The target is large ribosomal subunit protein uL30 from Borreliaceae, possibly a single domain of it.

Target sequence: MENNRKIISKNNINVQVFLVRSLIGKLNKKVKVLKALGLNKIGDKKVHFLNESIKGMLNETINMILLSEVM

Starting minibinder: DSGFLKLLADVGEIMLKDALKSGEKKVAISLASLIAAYSKLAAKEGPPDADRELDKKHFIKFLKKEGKKQGKSPNEVLADMLKAQA

Computed backbone of the complex, before any changes:
């Protein structure tokens, strides 16, 4: 079973980022990153190409999202 | 932001109980395996945060809504999501 950290360490893949936790009451830094990823409420999902910028954003929010590799 | 893995484990346990009640034996077995793995990882996290119960409630509501869209039970939706992490 892979977890978020295993997926985020891969290169040159598309990942689906799925928001699992509410933004309410969370740190402003994490909220800003999640909104930049296009995630505003529980159940929102977006596909992103995994580059160094996106990896940094995902690492910041790793405990609020569920990652899946997209073929 | 502790409690993410515990959130997943708790939601999974609720869905497992629902799967057993509905007779979804294959889904229940799959969920039991996934929940056991997530519960072991969650043991390393600190105590749950104050907003975990609300997040749990909202996530369960989402699973039900998504299941209706896909023609799947919420239990199957969760099992598929956790398998996709593999």
């Amino acid at each position: 079973m892979e977890n978020n950290r295993k997926i985020i360490s891969k290169n040159n893949i598309n990942v689906q980022v799925f928001l699992v936790r509410s933004l309410i009451g969370k740190l402003n830094k994490k909220v800003k990153v999640l909104k930049a990823l296009g995630l505003n409420k529980i159940g929102d999902k977006k596909v992103h190409f995994l580059n160094e910028s996106i990896k940094g954003m995902l690492n910041e929010t790793i405990n609020m999202i569920l990652l899946s590799e997209v073929m | 932001d502790s409690g993410f893995l515990k959130l997943l484990a708790d939601v999974g346990e609720i869905m497992l109980k629902d799967a057993l009640k509905s007779g979804e034996k294959k889904v229940a077995i799959s969920l039991a395996s996934l929940i056991a793995a997530y519960s072991k990882l969650a043991a390393k996290e600190g105590p749950p945060d104050a907003d975990r119960e609300l997040d749990k409630k909202h996530f369960i509501k989402f699973l039900k809504k998504e299941g209706k869209k896909q023609g799947k039970s919420p239990n199957e939706v969760l099992a598929d999501m956790l398998k996709a992490q593999a």

Every structure and effect described here is predicted, and none rests on a binding measurement.

Problem: The starting design, our first incumbent, cannot be placed reliably on the target, so its loop residue Asp1 has no known partner. What does D1M do?

Solution: The mutant is inferior by the score. Its placement stays uncertain, leaving no contacts to explain why.

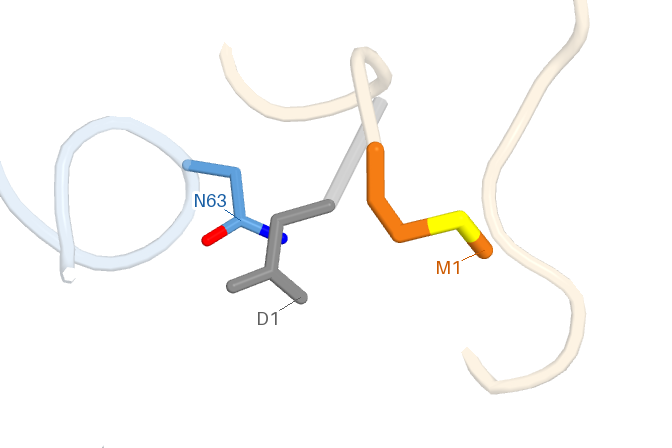
D1M near target Asn63, with the old binder laid onto the new pose, the old side chain gray, the new one orange and the target blue. The close-ups each come from a single predicted structure, whose polar contacts are dashed; the description keeps to bonds found in a majority of the models.

Problem: Binder Ser2, in the same loop, also lacks assignable contacts. How does S2L fare?

Solution: It gives a poorer predicted binder, again without a dependable pose to interpret.

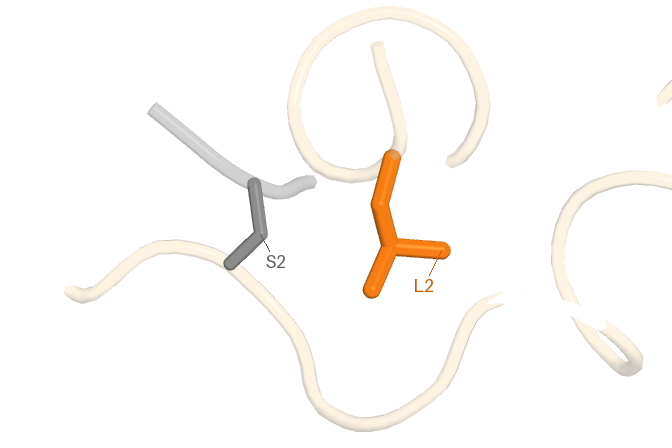
S2L, with the old binder laid onto the new pose and no target residue close enough to draw.

Problem: Phe59 sits in binder helix 3, its partners unknown. What comes of the polar swap F59Q?

Solution: The modelled interaction gets weaker. With the docking still unresolved, the cause is unclear.

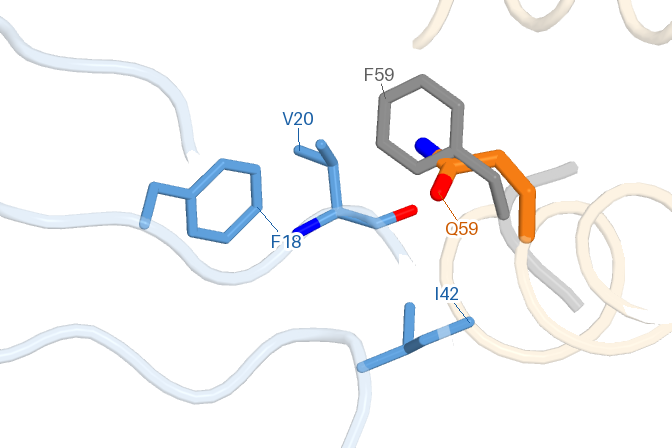
F59Q with target Phe18, Val20 and Ile42.

Problem: Binder Asp55, also in helix 3, has no established contacts either. What if D55Y trades its charge for a ring?

Solution: This mutant ranks below the incumbent and offers no trustworthy pose. The starting design stays.

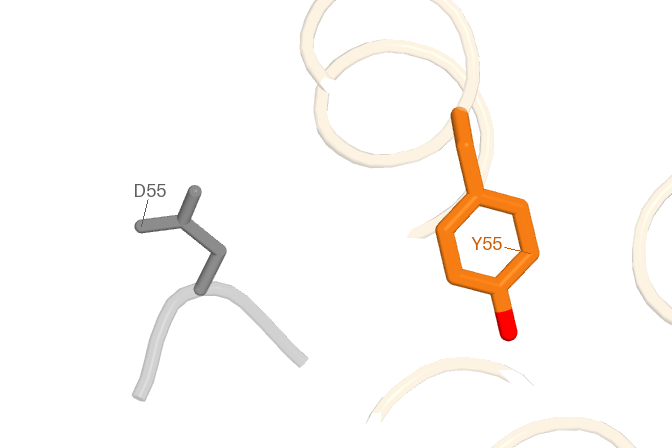
D55Y, with the old binder laid onto the new pose and no target residue within drawing range.

Problem: Phe62 is another residue of binder helix 3 with undefined partners. What happens when F62A removes its ring?

Solution: The modelled interface improves, and F62A is carried forward. The binder now has a credible pose, with Ala62 against target Ile42. A methyl group may let the helix settle where a ring is too bulky.

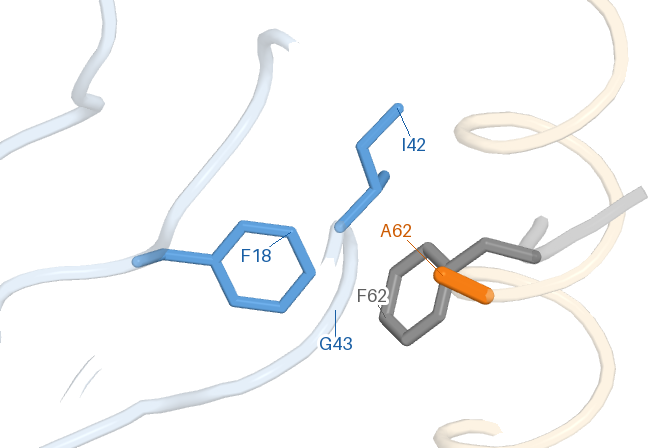
F62A with target Phe18, Ile42 and Gly43.

Problem: Phe4, in binder helix 1, rests on target Val20, Asn63, Met64 and Ile65. What does the same trimming, F4A, do here?

Solution: The modelled interface deteriorates. Ala4 keeps only target Asn63, adding a hydrogen bond between their backbones, and binder Leu8 reaches target Leu66. These gains apparently cannot replace the ring's broad packing.

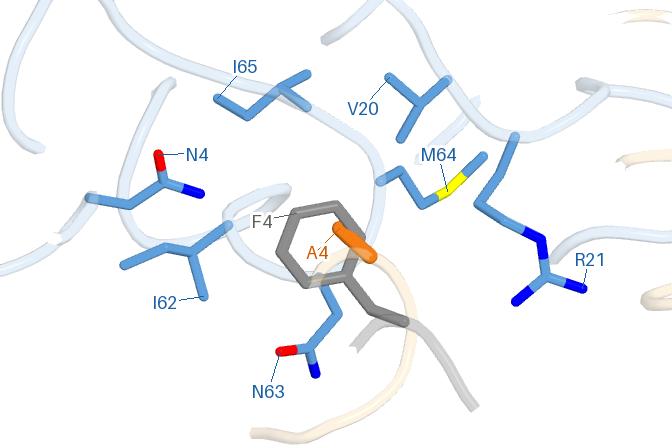
F4A with target Val20, Asn63, Met64 and Ile65.

Problem: With binder Phe4 still on that patch, how does the branched alternative F4I compare?

Solution: The two are about level, so the incumbent stays. Ile4 covers the same target residues, and binder Phe59 picks up target Ile42. Hydrophobic bulk seems to matter more here than aromaticity.

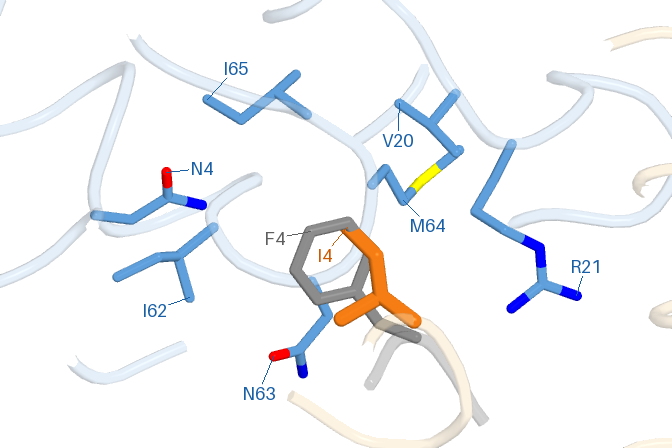
F4I with target Val20, Asn63, Met64 and Ile65.

Problem: Gln85, in binder helix 4, lies against target Asn3, Ile7 and Leu66 and hydrogen-bonds to Asn4 and the Leu67 backbone. What follows from shortening it with Q85N?

Solution: The mutant is a better predicted binder and becomes the incumbent. Asn85 gives up target Ile7 but keeps Leu66 and the existing hydrogen bonds, and now bonds to Asn3 too. The shorter amide probably fits these polar partners better.

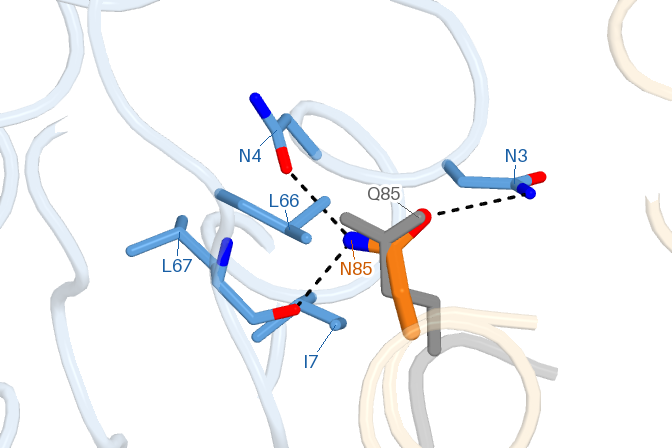
Q85N with target Asn3, Asn4, Ile7, Leu66 and Leu67.

Problem: Met81, in binder helix 4, leans on target Phe18 and Leu66. How does M81F fare there?

Solution: The modelled interaction gets much weaker. Phe81 keeps both partners, but binder Asn85 loses its hydrogen bonds to target Asn3 and Asn4, and binder Phe4 leaves target Ile65. In this design, the rigid ring may shift the binder enough to disturb other contacts.

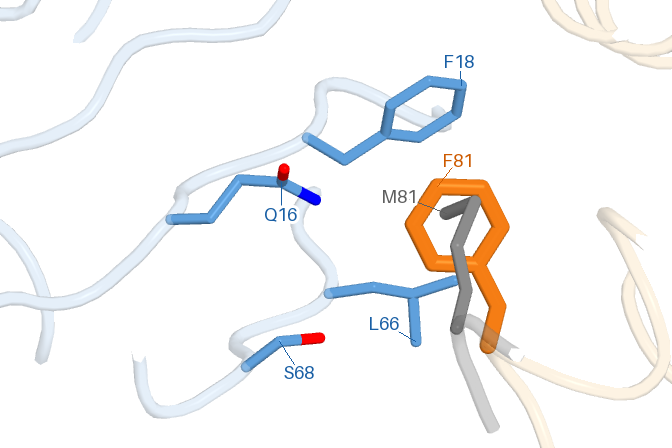
M81F with target Gln16, Phe18, Leu66 and Ser68.

Problem: What if binder Met81, on the same Phe18 and Leu66 of the target, takes a hydroxyl-bearing ring through M81Y?

Solution: The result is far inferior by the score. Tyr81 holds only target Phe18. Binder Phe4 gains target Arg21, and binder Ala84 and Asn85 make new contacts with target Asn3, but Ala84 leaves target Ser68 and Asn85 loses its bond to target Asn4. Flexible methionine seems easier to accommodate in this incumbent.

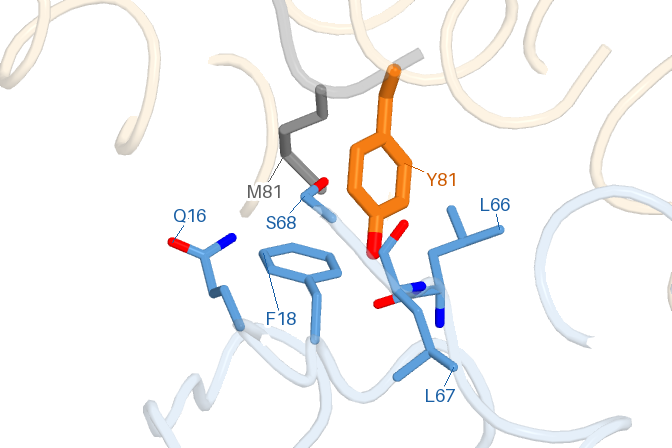
M81Y with target Phe18, Leu66 and Ser68.

Problem: Tyr38, in binder helix 2, only grazes target Asn3 and Leu66. What does Y38T change?

Solution: The modelled interface deteriorates. Thr38 makes no lasting target contact, and binder Phe4, Ala84 and Asn85 lose links to target Ile65, Ser68 and Asn3, respectively. The tyrosine may help position other interface residues.

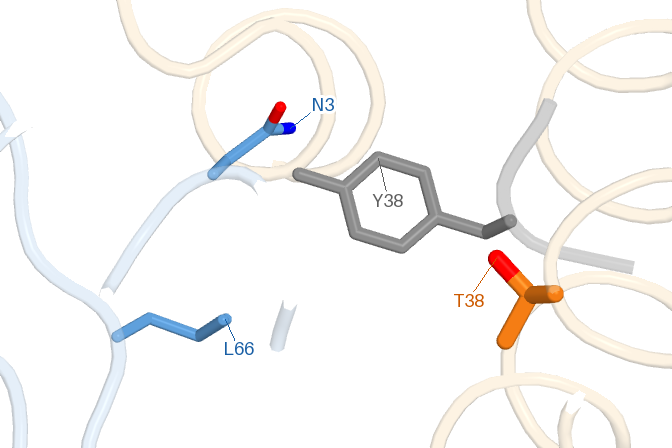
Y38T with target Asn3 and Leu66.

Problem: Leu8, in binder helix 1, sits against target Leu66. What is the effect of L8Q?

Solution: It makes a poorer predicted binder. Gln8 merely brushes target Val20 and Leu66, and its polar amide is probably a poor match for their hydrocarbon side chains.

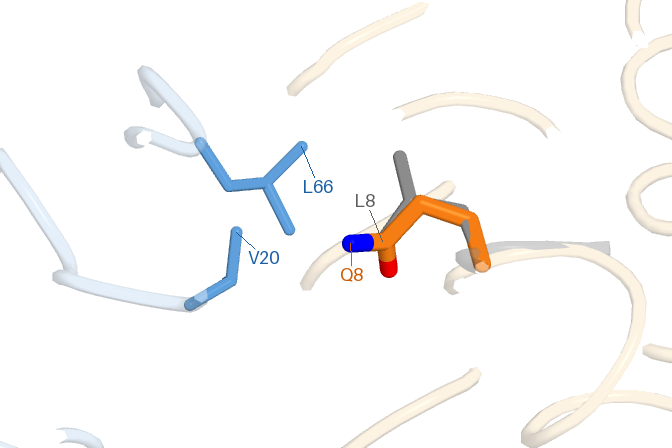
L8Q with target Val20 and Leu66.

Problem: Ala86, in the loop that ends the binder, just skims target Asn3. What does enlarging it with A86L do?

Solution: The modelled interface improves greatly, and A86L joins the incumbent. Leu86 only lightly touches target Asn4, Arg5 and Lys6. Binder Asn85 gains a hydrogen bond to target Arg5, and binder Phe4 trades target Ile65 for Arg21. Meanwhile, binder Leu7 and Ala84 leave target Val20 and Ser68, and binder Lys69 nears the like charge of target Lys45. The binder may be reseating, but these mixed changes do not explain so large a gain.

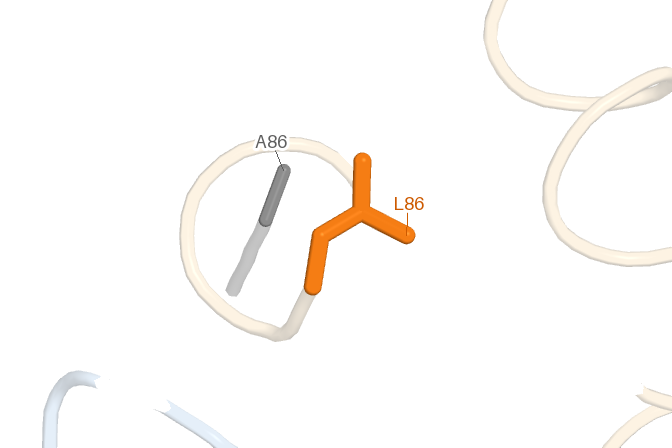
A86L, with the old binder laid onto the new pose and no target residue near enough to show.

Problem: Binder Phe4 now covers target Val20, Arg21, Asn63, Met64 and Leu66. Where does F4P lead?

Solution: It leads to a far poorer predicted binder. Pro4 meets target Met1, Val20 and Asn63. Other contacts rearrange: binder Lys44 gains a salt bridge to target Glu2, for example, while binder Leu7, Phe59 and Glu66 lose packing on target Arg21, Val20 and Lys45. Proline likely supplies too little bulk and may distort helix 1.

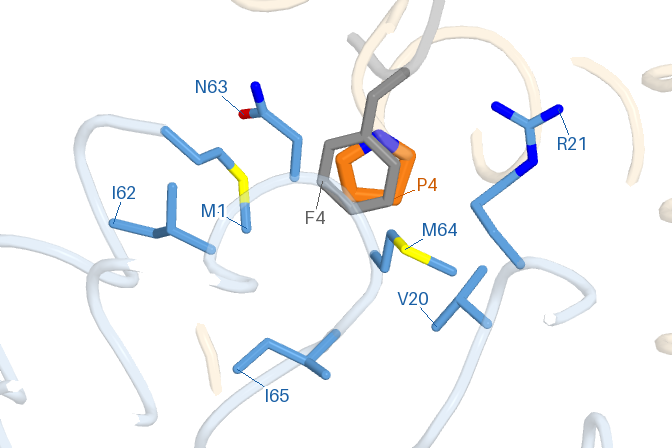
F4P with target Met1, Val20, Arg21, Asn63 and Met64.

Problem: His58, in binder helix 3, rests on target Ile42. How does H58F compare?

Solution: The modelled interaction is essentially unchanged, and His58 stays. Phe58 also meets target Ile42, while binder Asp1 and Leu5 pick up target Lys26 and Met1. Either ring appears adequate.

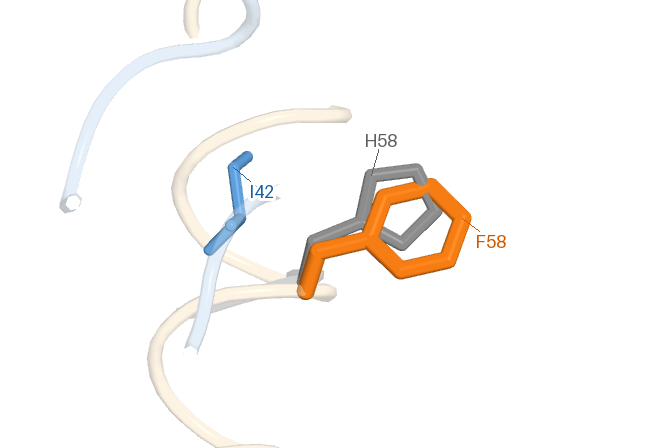
H58F with target Ile42.

Problem: Binder Leu8 still contacts target Leu66. What happens when L8I moves its branch point?

Solution: The modelled interface deteriorates sharply. Ile8 scarcely reaches target Leu66. Binder Phe4 slips from target Arg21 back to Ile65, and binder Asn85 bonds to target Asn4 instead of Arg5, reversing part of the shift seen with A86L. Leucine's shape seems to count as well as its hydrophobicity.

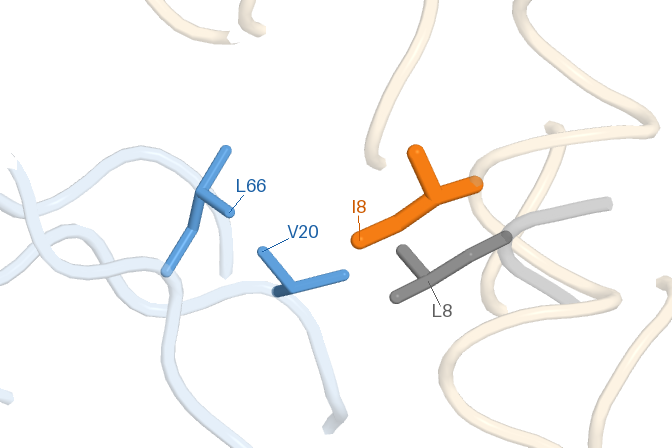
L8I with target Val20 and Leu66.

Problem: Binder Met81 remains on target Phe18 and Leu66. What does M81F do now that the incumbent carries Leu86?

Solution: The mutant is roughly equal by the score, and Met81 is retained. Phe81 keeps both partners, with no changes elsewhere. The same swap is very costly without A86L, which suggests that the altered seating tolerates the ring.

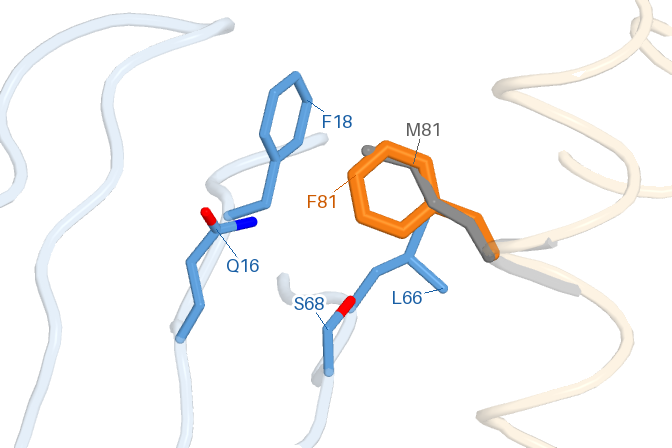
M81F with target Gln16, Phe18, Leu66 and Ser68.

Problem: Asp55, in binder helix 3, now lies against target Arg21 and Ile42, forming a salt bridge with Arg21 and a hydrogen bond to the Ser22 backbone. What comes of D55P?

Solution: The modelled interaction gets far weaker, and the binder can no longer be placed reliably. Proline removes the charge and may kink the helix, and either could be responsible.

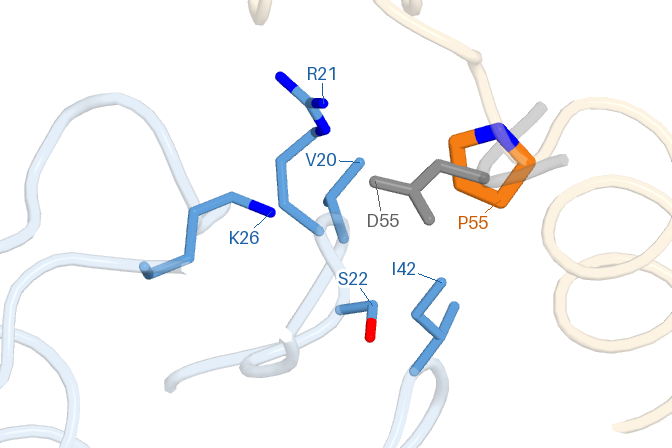
D55P laid onto the earlier design's pose, with target Val20, Arg21, Ser22, Lys26 and Ile42.

The best design in the series is F62A+Q85N+A86L, a far better predicted binder than the start, with a confidently modelled interface.

Its sequence: DSGFLKLLADVGEIMLKDALKSGEKKVAISLASLIAAYSKLAAKEGPPDADRELDKKHFIKALKKEGKKQGKSPNEVLADMLKANL

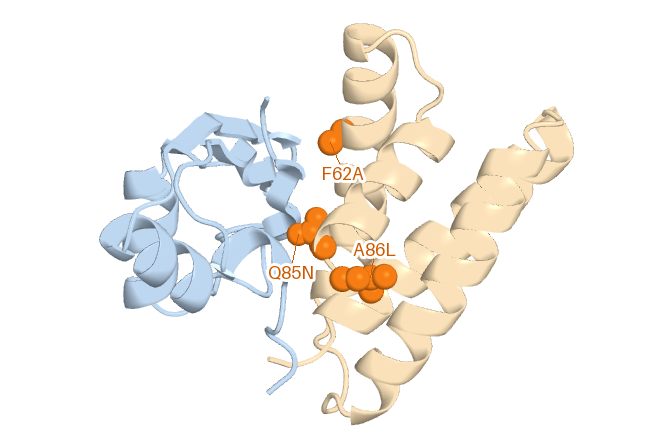
The whole final complex, with the target pale blue, the binder pale orange and the side chains that differ from the start as orange spheres.

What, then, does this target want? The predictions favor hydrophobic cover for its Phe18, Val20 and Leu66. On the binder, that means a bulky nonpolar residue at position 4, leucine at 8, phenylalanine at 59, a small alanine at 62 and methionine at 81. At position 58, histidine or phenylalanine serves against target Ile42.

Around that core, the favored design pairs binder Asp49 and Asp55 with target Arg21, and binder Glu66 with target Lys45, although only position 55 is varied among these. The predictions also prefer a short amide at binder position 85, bonded to target Arg5 and the Leu67 backbone, along with Leu86 and Tyr38 despite their light contact.

They disfavor alanine or proline at binder position 4, glutamine or isoleucine at 8, and proline at 55. A ring at 81 is at best neutral, and its predicted cost depends on the rest of the design.